Biochemist: Which surface of the target does the binder cover?

Structural biologist: The target is a DNA-binding transcriptional regulator, and the site is a patch of helices and adjoining loops toward its N-terminus. Every structure and outcome here is a computed prediction, plausible but untested by experiment.

Biochemist: The target's sequence is: MIEREEREKKILEILRNSETLVSGTYLAEFFDVSRQVIVQDIAILKAKNIDIISTNRGYRLLSKGIKKIIKVKHDDSEIRNELNAIVDLGASVEDVFVIHKTYGEIRVKLDIKSRRDVDLLVENINSKLSKPLKNLTDNYHYHTIIAENENIFKEVEDKLKKLGILIEE

The 72-residue minibinder starts as: SIMYRIFDIFQRDGMRDLSREAQDILVDVYEDEDNDEDVKRRAKDRIRDLIRRFPPRYARDLRLLIEAIERK

Backbone model:
Amino acid sequence: MIEREEREKKILEILRNSETLVSGTYLAEFFDVSRQVIVQDIAILKAKNIDIISTNRGYRLLSKGIKKIIKVKHDDSEIRNELNAIVDLGASVEDVFVIHKTYGEIRVKLDIKSRRDVDLLVENINSKLSKPLKNLTDNYHYHTIIAENENIFKEVEDKLKKLGILIEE
Amino acid sequence: SIMYRIFDIFQRDGMRDLSREAQDILVDVYEDEDNDEDVKRRAKDRIRDLIRRFPPRYARDLRLLIEAIERK
């Protein structure tokens, strides 16, 4: 009999190794449990912030990537350099947020995956209907970064440190 | 299940390529909503190819996967 925690780990391995959707029927057969047990296992994994896509045909991981939050400080002139450094290393930028003393967390989705995305964002800032979010908090801001593995995060952090913009702590 | 035990052996022995290829074959069979005999036949042939390409000590385990496909 397989414990739930062990079953959950094995489900993740199966989803990670699959190039296609994995049916609930396959998982139920694989573990010799009911379909409903698999549904419960998937719900638990989602509650643990694992991005699983559930469809009527099966399951897959939304992204192979892991997420980390970085804190940076820089003025508007460094926005392009910062974001290009991240995407050039194979990571992506999910969002930007600030911690405002009065209003708390203010978060905006970016989905920056390429230099083209960076160019579009910078052009919007330069065309000038609004100021970047970081200006609310003395240029301190955070990004949620998605990368395939820990080594990419270390490369991102090292690069941003060399640019003089990474805030450690 | 018999599949869980077989894949556990592959994992314990570090047979990552065998494990990945066998999983892909089985997932394709279970993804087929029509339970098409041609899909099953091709999957069984793919497993027979694994029997030829991987160490003989896994041949019995791989034949058990063929039987699982037949019963589907």

What does D24P do in the binder's second helix?

Structural biologist: The starting design has no reliable placement on the target, so D24 has no assignable partners. The variant is a poorer predicted binder. Its placement is also uncertain, though proline may disrupt the helix.

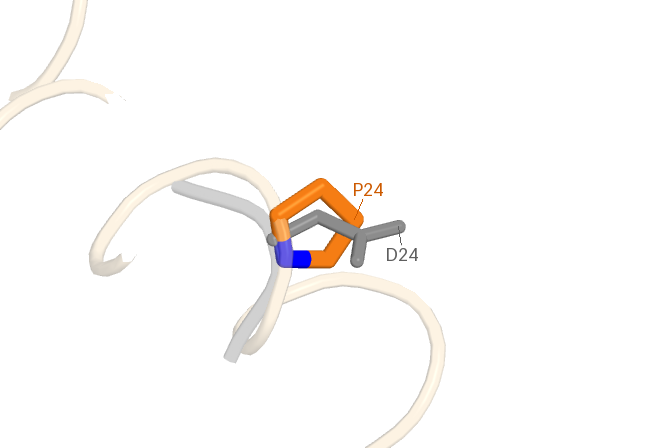
D24P, with the old binder overlaid on the new pose, the old side chain gray and the new one orange; target residues, blue elsewhere, are too distant to draw. In every panel, a dashed line is a polar contact in that particular model; the text follows the consensus of the predictions, so the two can differ.

Biochemist: And S1H, at the binder's N-terminus?

Structural biologist: S1 likewise has no defined contacts. This is a poorer predicted binder than the start, and without a trustworthy pose I cannot say why.

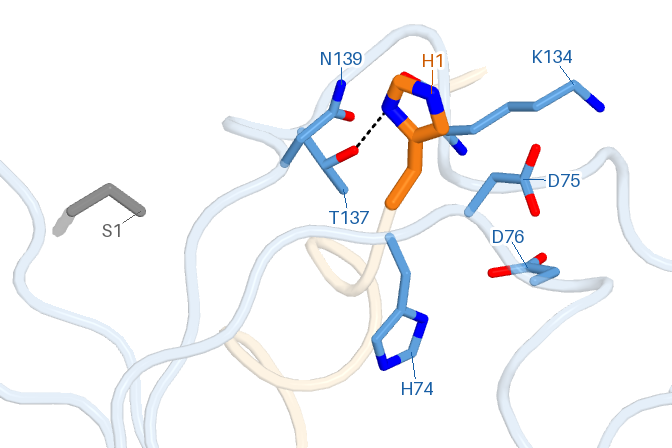
S1H, with the old binder overlaid on the new pose, near target H74, D75, D76 and K134.

Biochemist: What about F7R, in the binder's first helix?

Structural biologist: What F7 touches in the start is unknown. Arginine makes a poorer predicted binder, again with no settled position. Trading a hydrophobic ring for a charge may remove useful packing surface.

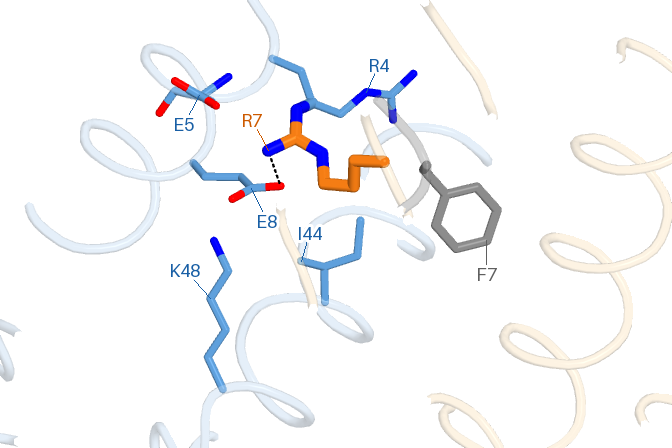
F7R, with the old binder overlaid on the new pose, near target R4, E5, E8 and I44.

Biochemist: Back at binder position 24, how does D24N fare?

Structural biologist: Replacing that same unplaced aspartate gives a better predicted binder, which becomes the best design so far. N24 rests against target E19 and hydrogen-bonds to its backbone. A neutral amide can donate that bond, and probably avoids repulsion from the glutamate.

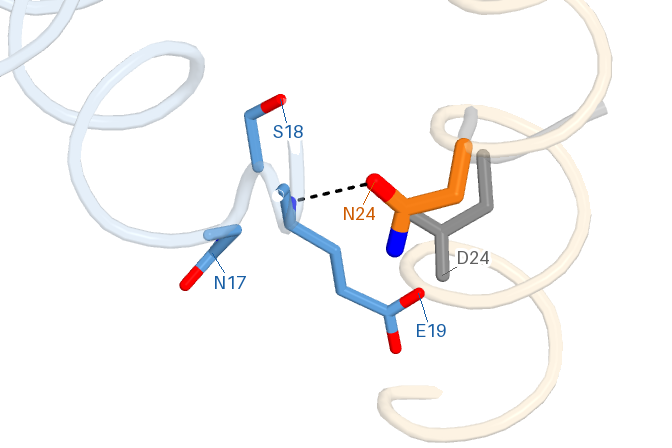
D24N beside target N17, S18 and E19.

Biochemist: What if A68V is added, in the binder's fourth helix?

Structural biologist: A68 has no lasting contact with the target. The variant is a better predicted binder, so A68V is carried forward with D24N. Valine makes no lasting contact either. Elsewhere, the backbone of binder E31 gains a hydrogen bond to target R57, while binder L26 loses its packing against target Y26. Any benefit appears indirect.

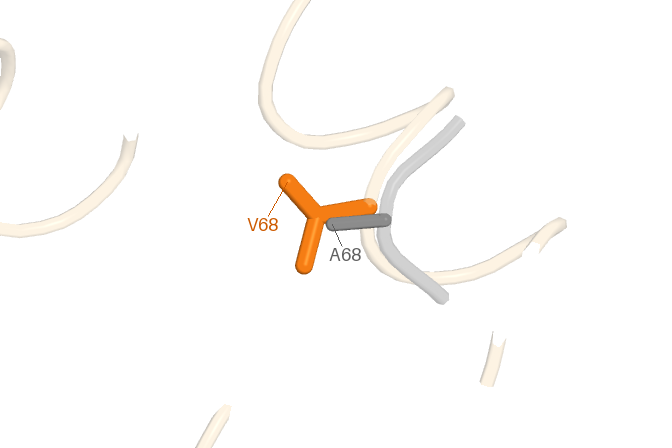
A68V, with no target residue near enough to draw.

Biochemist: How about Y4L+Q11K, in the binder's first helix?

Structural biologist: Y4 nestles among target I2, K10, F30 and F31 and hydrogen-bonds to E6, while Q11 hydrogen-bonds to target K10 and E13. The pair makes a far poorer predicted binder. Leucine retains only target K10 and F30, and lysine forms a salt bridge with E13 but loses the bond to K10. Reduced packing could matter, though the edits' effects cannot be separated.

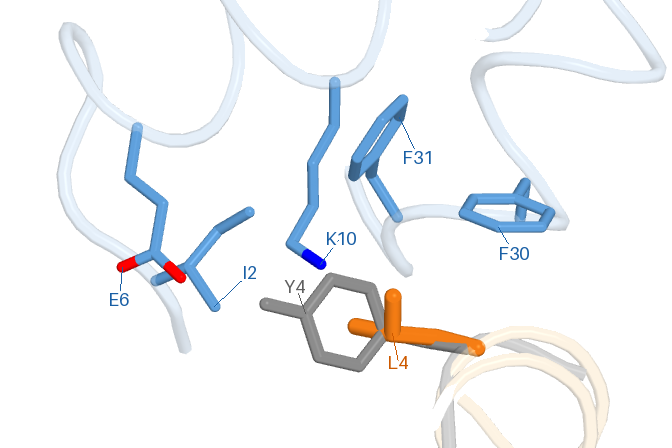
Y4L among target I2, E6, K10, F30 and F31.

Biochemist: And N24H+Y30L, in the binder's second helix?

Structural biologist: In the best design so far, N24 lies against target E19 and bonds to the backbones of N17 and E19. Y30 contacts target T25, Y26 and E29, hydrogen-bonding to E29. This is a much poorer predicted binder, with no dependable pose. Either edit, or both, may remove an anchor.

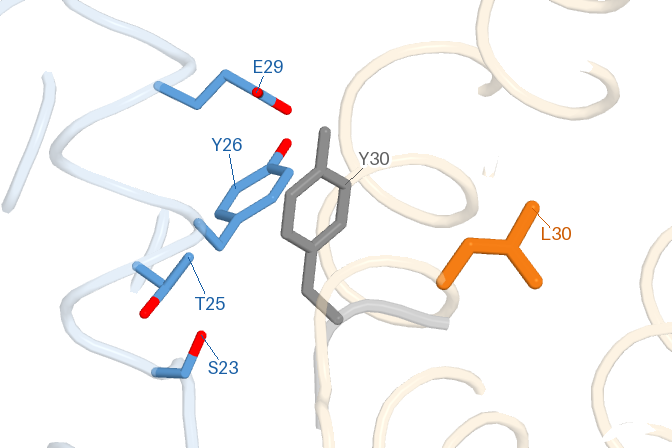
Y30L, overlaid on the earlier design's pose, with target S23, T25, Y26 and E29.

Biochemist: What does L26E do in that helix?

Structural biologist: Binder L26 only grazes target Y26. Glutamate yields a poorer predicted binder. It packs against Y26 and hydrogen-bonds to it, and binder Q23 gains a bond to target N17. However, binder Q11, Y30 and E31 lose their bonds to target K10, E29 and R57, respectively. The local gain seems to cost more elsewhere.

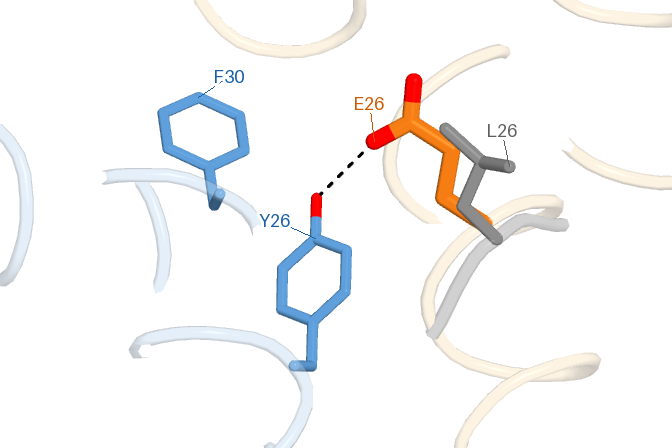
L26E beside target Y26 and F30.

Biochemist: What happens with the neighboring edits Q23N+N24Y?

Structural biologist: Binder Q23 touches target I14 and bonds to its backbone, while N24 holds the backbone of target N17 and E19. The result is a far poorer predicted binder. The shorter N23 bonds to target Y26 instead, and Y24 lies along target N17, S18 and E19 without hydrogen bonds. Binder R20 and L26 gain packing, but E31 loses its bond to target R57. Added packing apparently cannot replace the lost bonds.

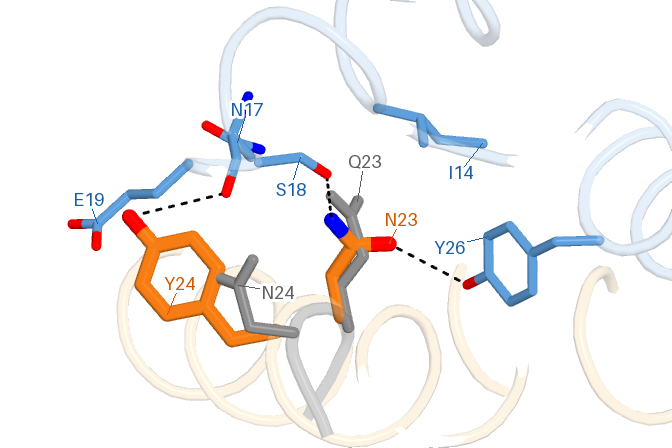
Q23N+N24Y with target I14, N17, S18, E19 and Y26.

Biochemist: And E33W, in a binder loop?

Structural biologist: E33 forms a salt bridge with target R57. The variant is a comparable predicted binder, and the edit is not kept. Tryptophan lies against R57, perhaps exchanging one interaction for another of similar worth.

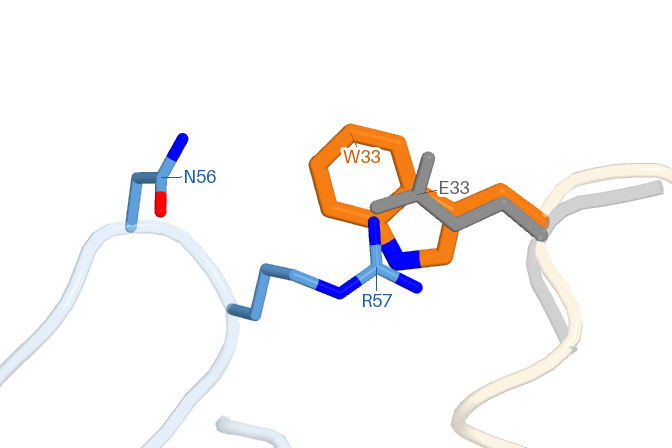
E33W beside target N56 and R57.

Biochemist: What about Y4W on its own?

Structural biologist: Binder Y4 has its bond to target E6 and its packing with I2, K10, F30 and F31. Tryptophan makes a poorer predicted binder. It keeps I2, K10 and F30 but, like leucine, loses E6 and F31. That suggests the site suits both tyrosine's ring size and its hydroxyl.

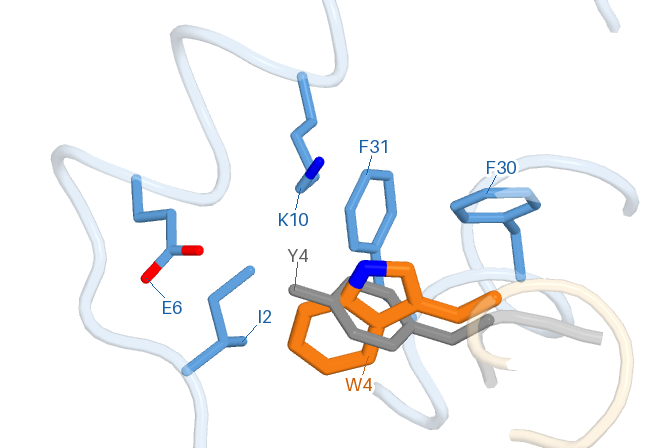
Y4W among target I2, E6, K10, F30 and F31.

Biochemist: How does D28E+E31N fare, late in the binder's second helix?

Structural biologist: D28 just brushes target T20, and the backbone of E31 bonds to target R57. This is a better predicted binder, and both edits join the best design so far. E28 has no persistent target contact, whereas N31 hydrogen-bonds to target T20 and the backbone of L21. Those bonds offer a plausible explanation, but neither edit is assessed alone.

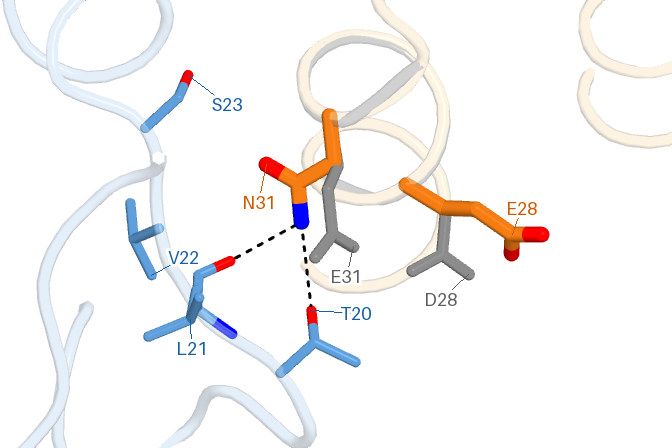
D28E+E31N, with the old binder overlaid on the new pose, beside target T20, L21, V22 and S23.

Biochemist: And R16D+Q23L, earlier in that helix?

Structural biologist: Binder R16 has no regular target partner, while Q23 touches target I14 and bonds to its backbone. Together the edits give a far poorer predicted binder that cannot be placed reliably. Leucine's side chain cannot make that bond, although the charge reversal at position 16 might also contribute.

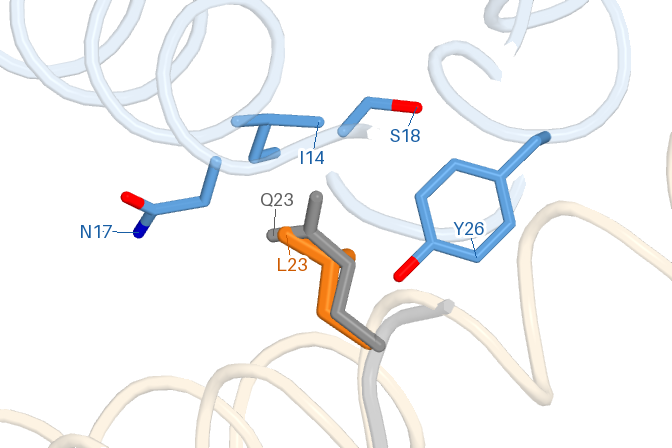
Q23L, overlaid on the earlier design's pose, with target I14, N17, S18 and Y26.

Biochemist: What comes of M3Y+R16N?

Structural biologist: M3, in the binder's first helix, lies across target Y26, E29 and F30, and R16 again has no regular partner. The variant is a poorer predicted binder. Y3 keeps E29 and F30 but loses target Y26, which binder L26 now packs against. N16 remains unengaged. Flexible methionine may fit better than a rigid ring, though the second edit clouds that reading.

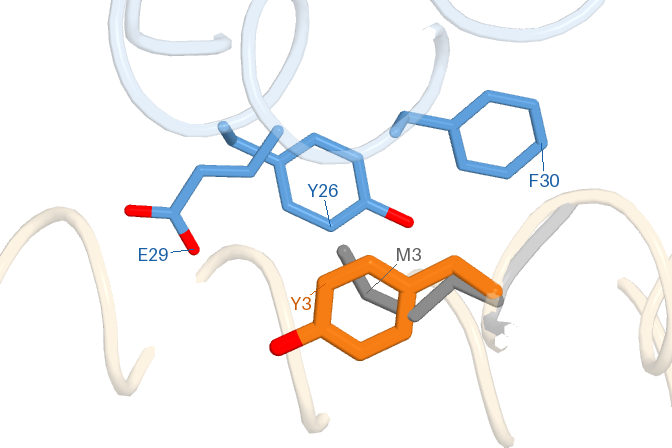
M3Y beside target Y26, E29 and F30.

Biochemist: And S1W+M3A?

Structural biologist: Binder S1 touches target F30 and bonds to the backbones of E29 and F30, beside M3's packing site. A much poorer predicted binder results. W1 reaches target M1, F31 and D32 and makes a backbone-to-backbone bond with E29, but A3 touches only F30. Binder L26 gains packing against target Y26, while binder Q11 loses its bond to target K10. Alanine may leave a gap, or tryptophan may displace the terminus.

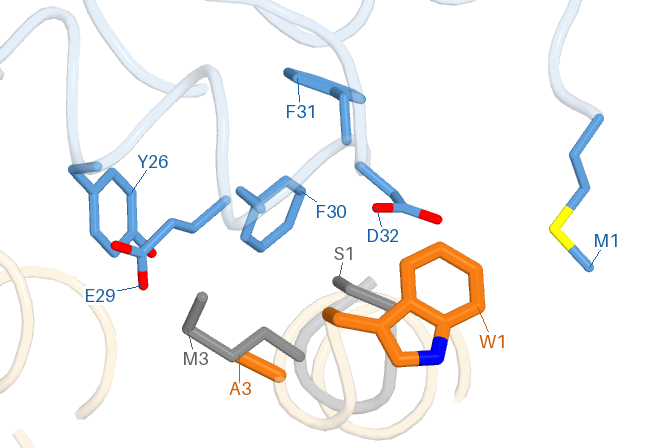
S1W+M3A with target M1, Y26, E29, F30, F31 and D32.

Biochemist: What does V27S do in the binder's second helix?

Structural biologist: V27 sits against target V22 and Y26. With serine, the design is a far poorer predicted binder and has no convincing pose. A small polar side chain probably cannot fill this hydrophobic spot.

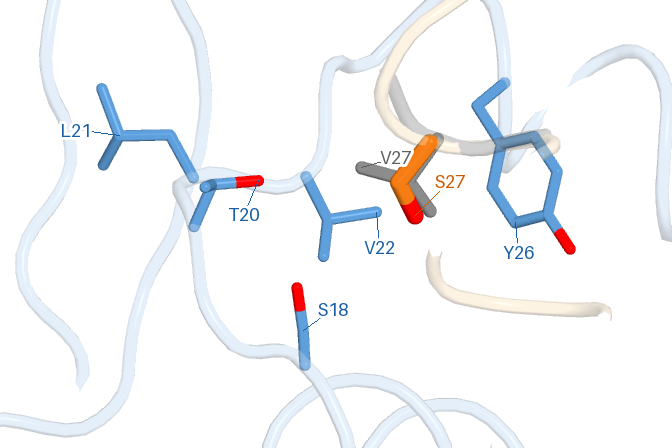
V27S, overlaid on the earlier design's pose, with target T20, L21, V22 and Y26.

Biochemist: Which design is best overall?

Structural biologist: The one carrying D24N+D28E+E31N+A68V, a far better predicted binder than the start, with a confidently modelled interface. Its sequence is: SIMYRIFDIFQRDGMRDLSREAQNILVEVYNDEDNDEDVKRRAKDRIRDLIRRFPPRYARDLRLLIEVIERK

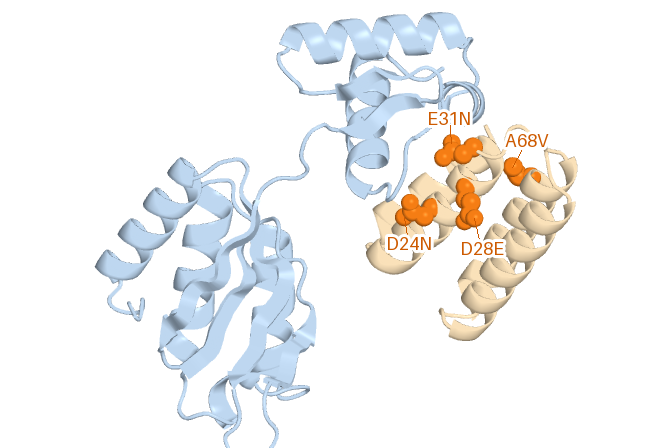
The whole final complex, with the target pale blue, the binder pale orange and side chains that differ from the start as orange spheres.

Biochemist: So what does this target want from a binder?

Structural biologist: The predictions favor hydrophobic packing over target V22, Y26, F30 and F31, supplied by binder M3, Y4, F7, V27 and Y30. Single edits support valine at 27 and tyrosine at 4, and the two tyrosines also hydrogen-bond to target E6 and E29.

Around that patch, they favor neutral amides that reach the target's backbone: binder Q23 to I14, N24 to N17 and E19, and N31 to L21. Binder S1 bonds to the backbone of target E29 and F30, while binder D8 pairs with target K10, and Q11 bonds to both K10 and E13.

They disfavor aspartate or proline at binder position 24, glutamate at 26, serine at 27 and tryptophan at 4. Less certainly, since the evidence comes from paired edits, they favor leaving M3, Q23 and Y30 in place, and avoiding bulky rings that add packing at the expense of backbone hydrogen bonds.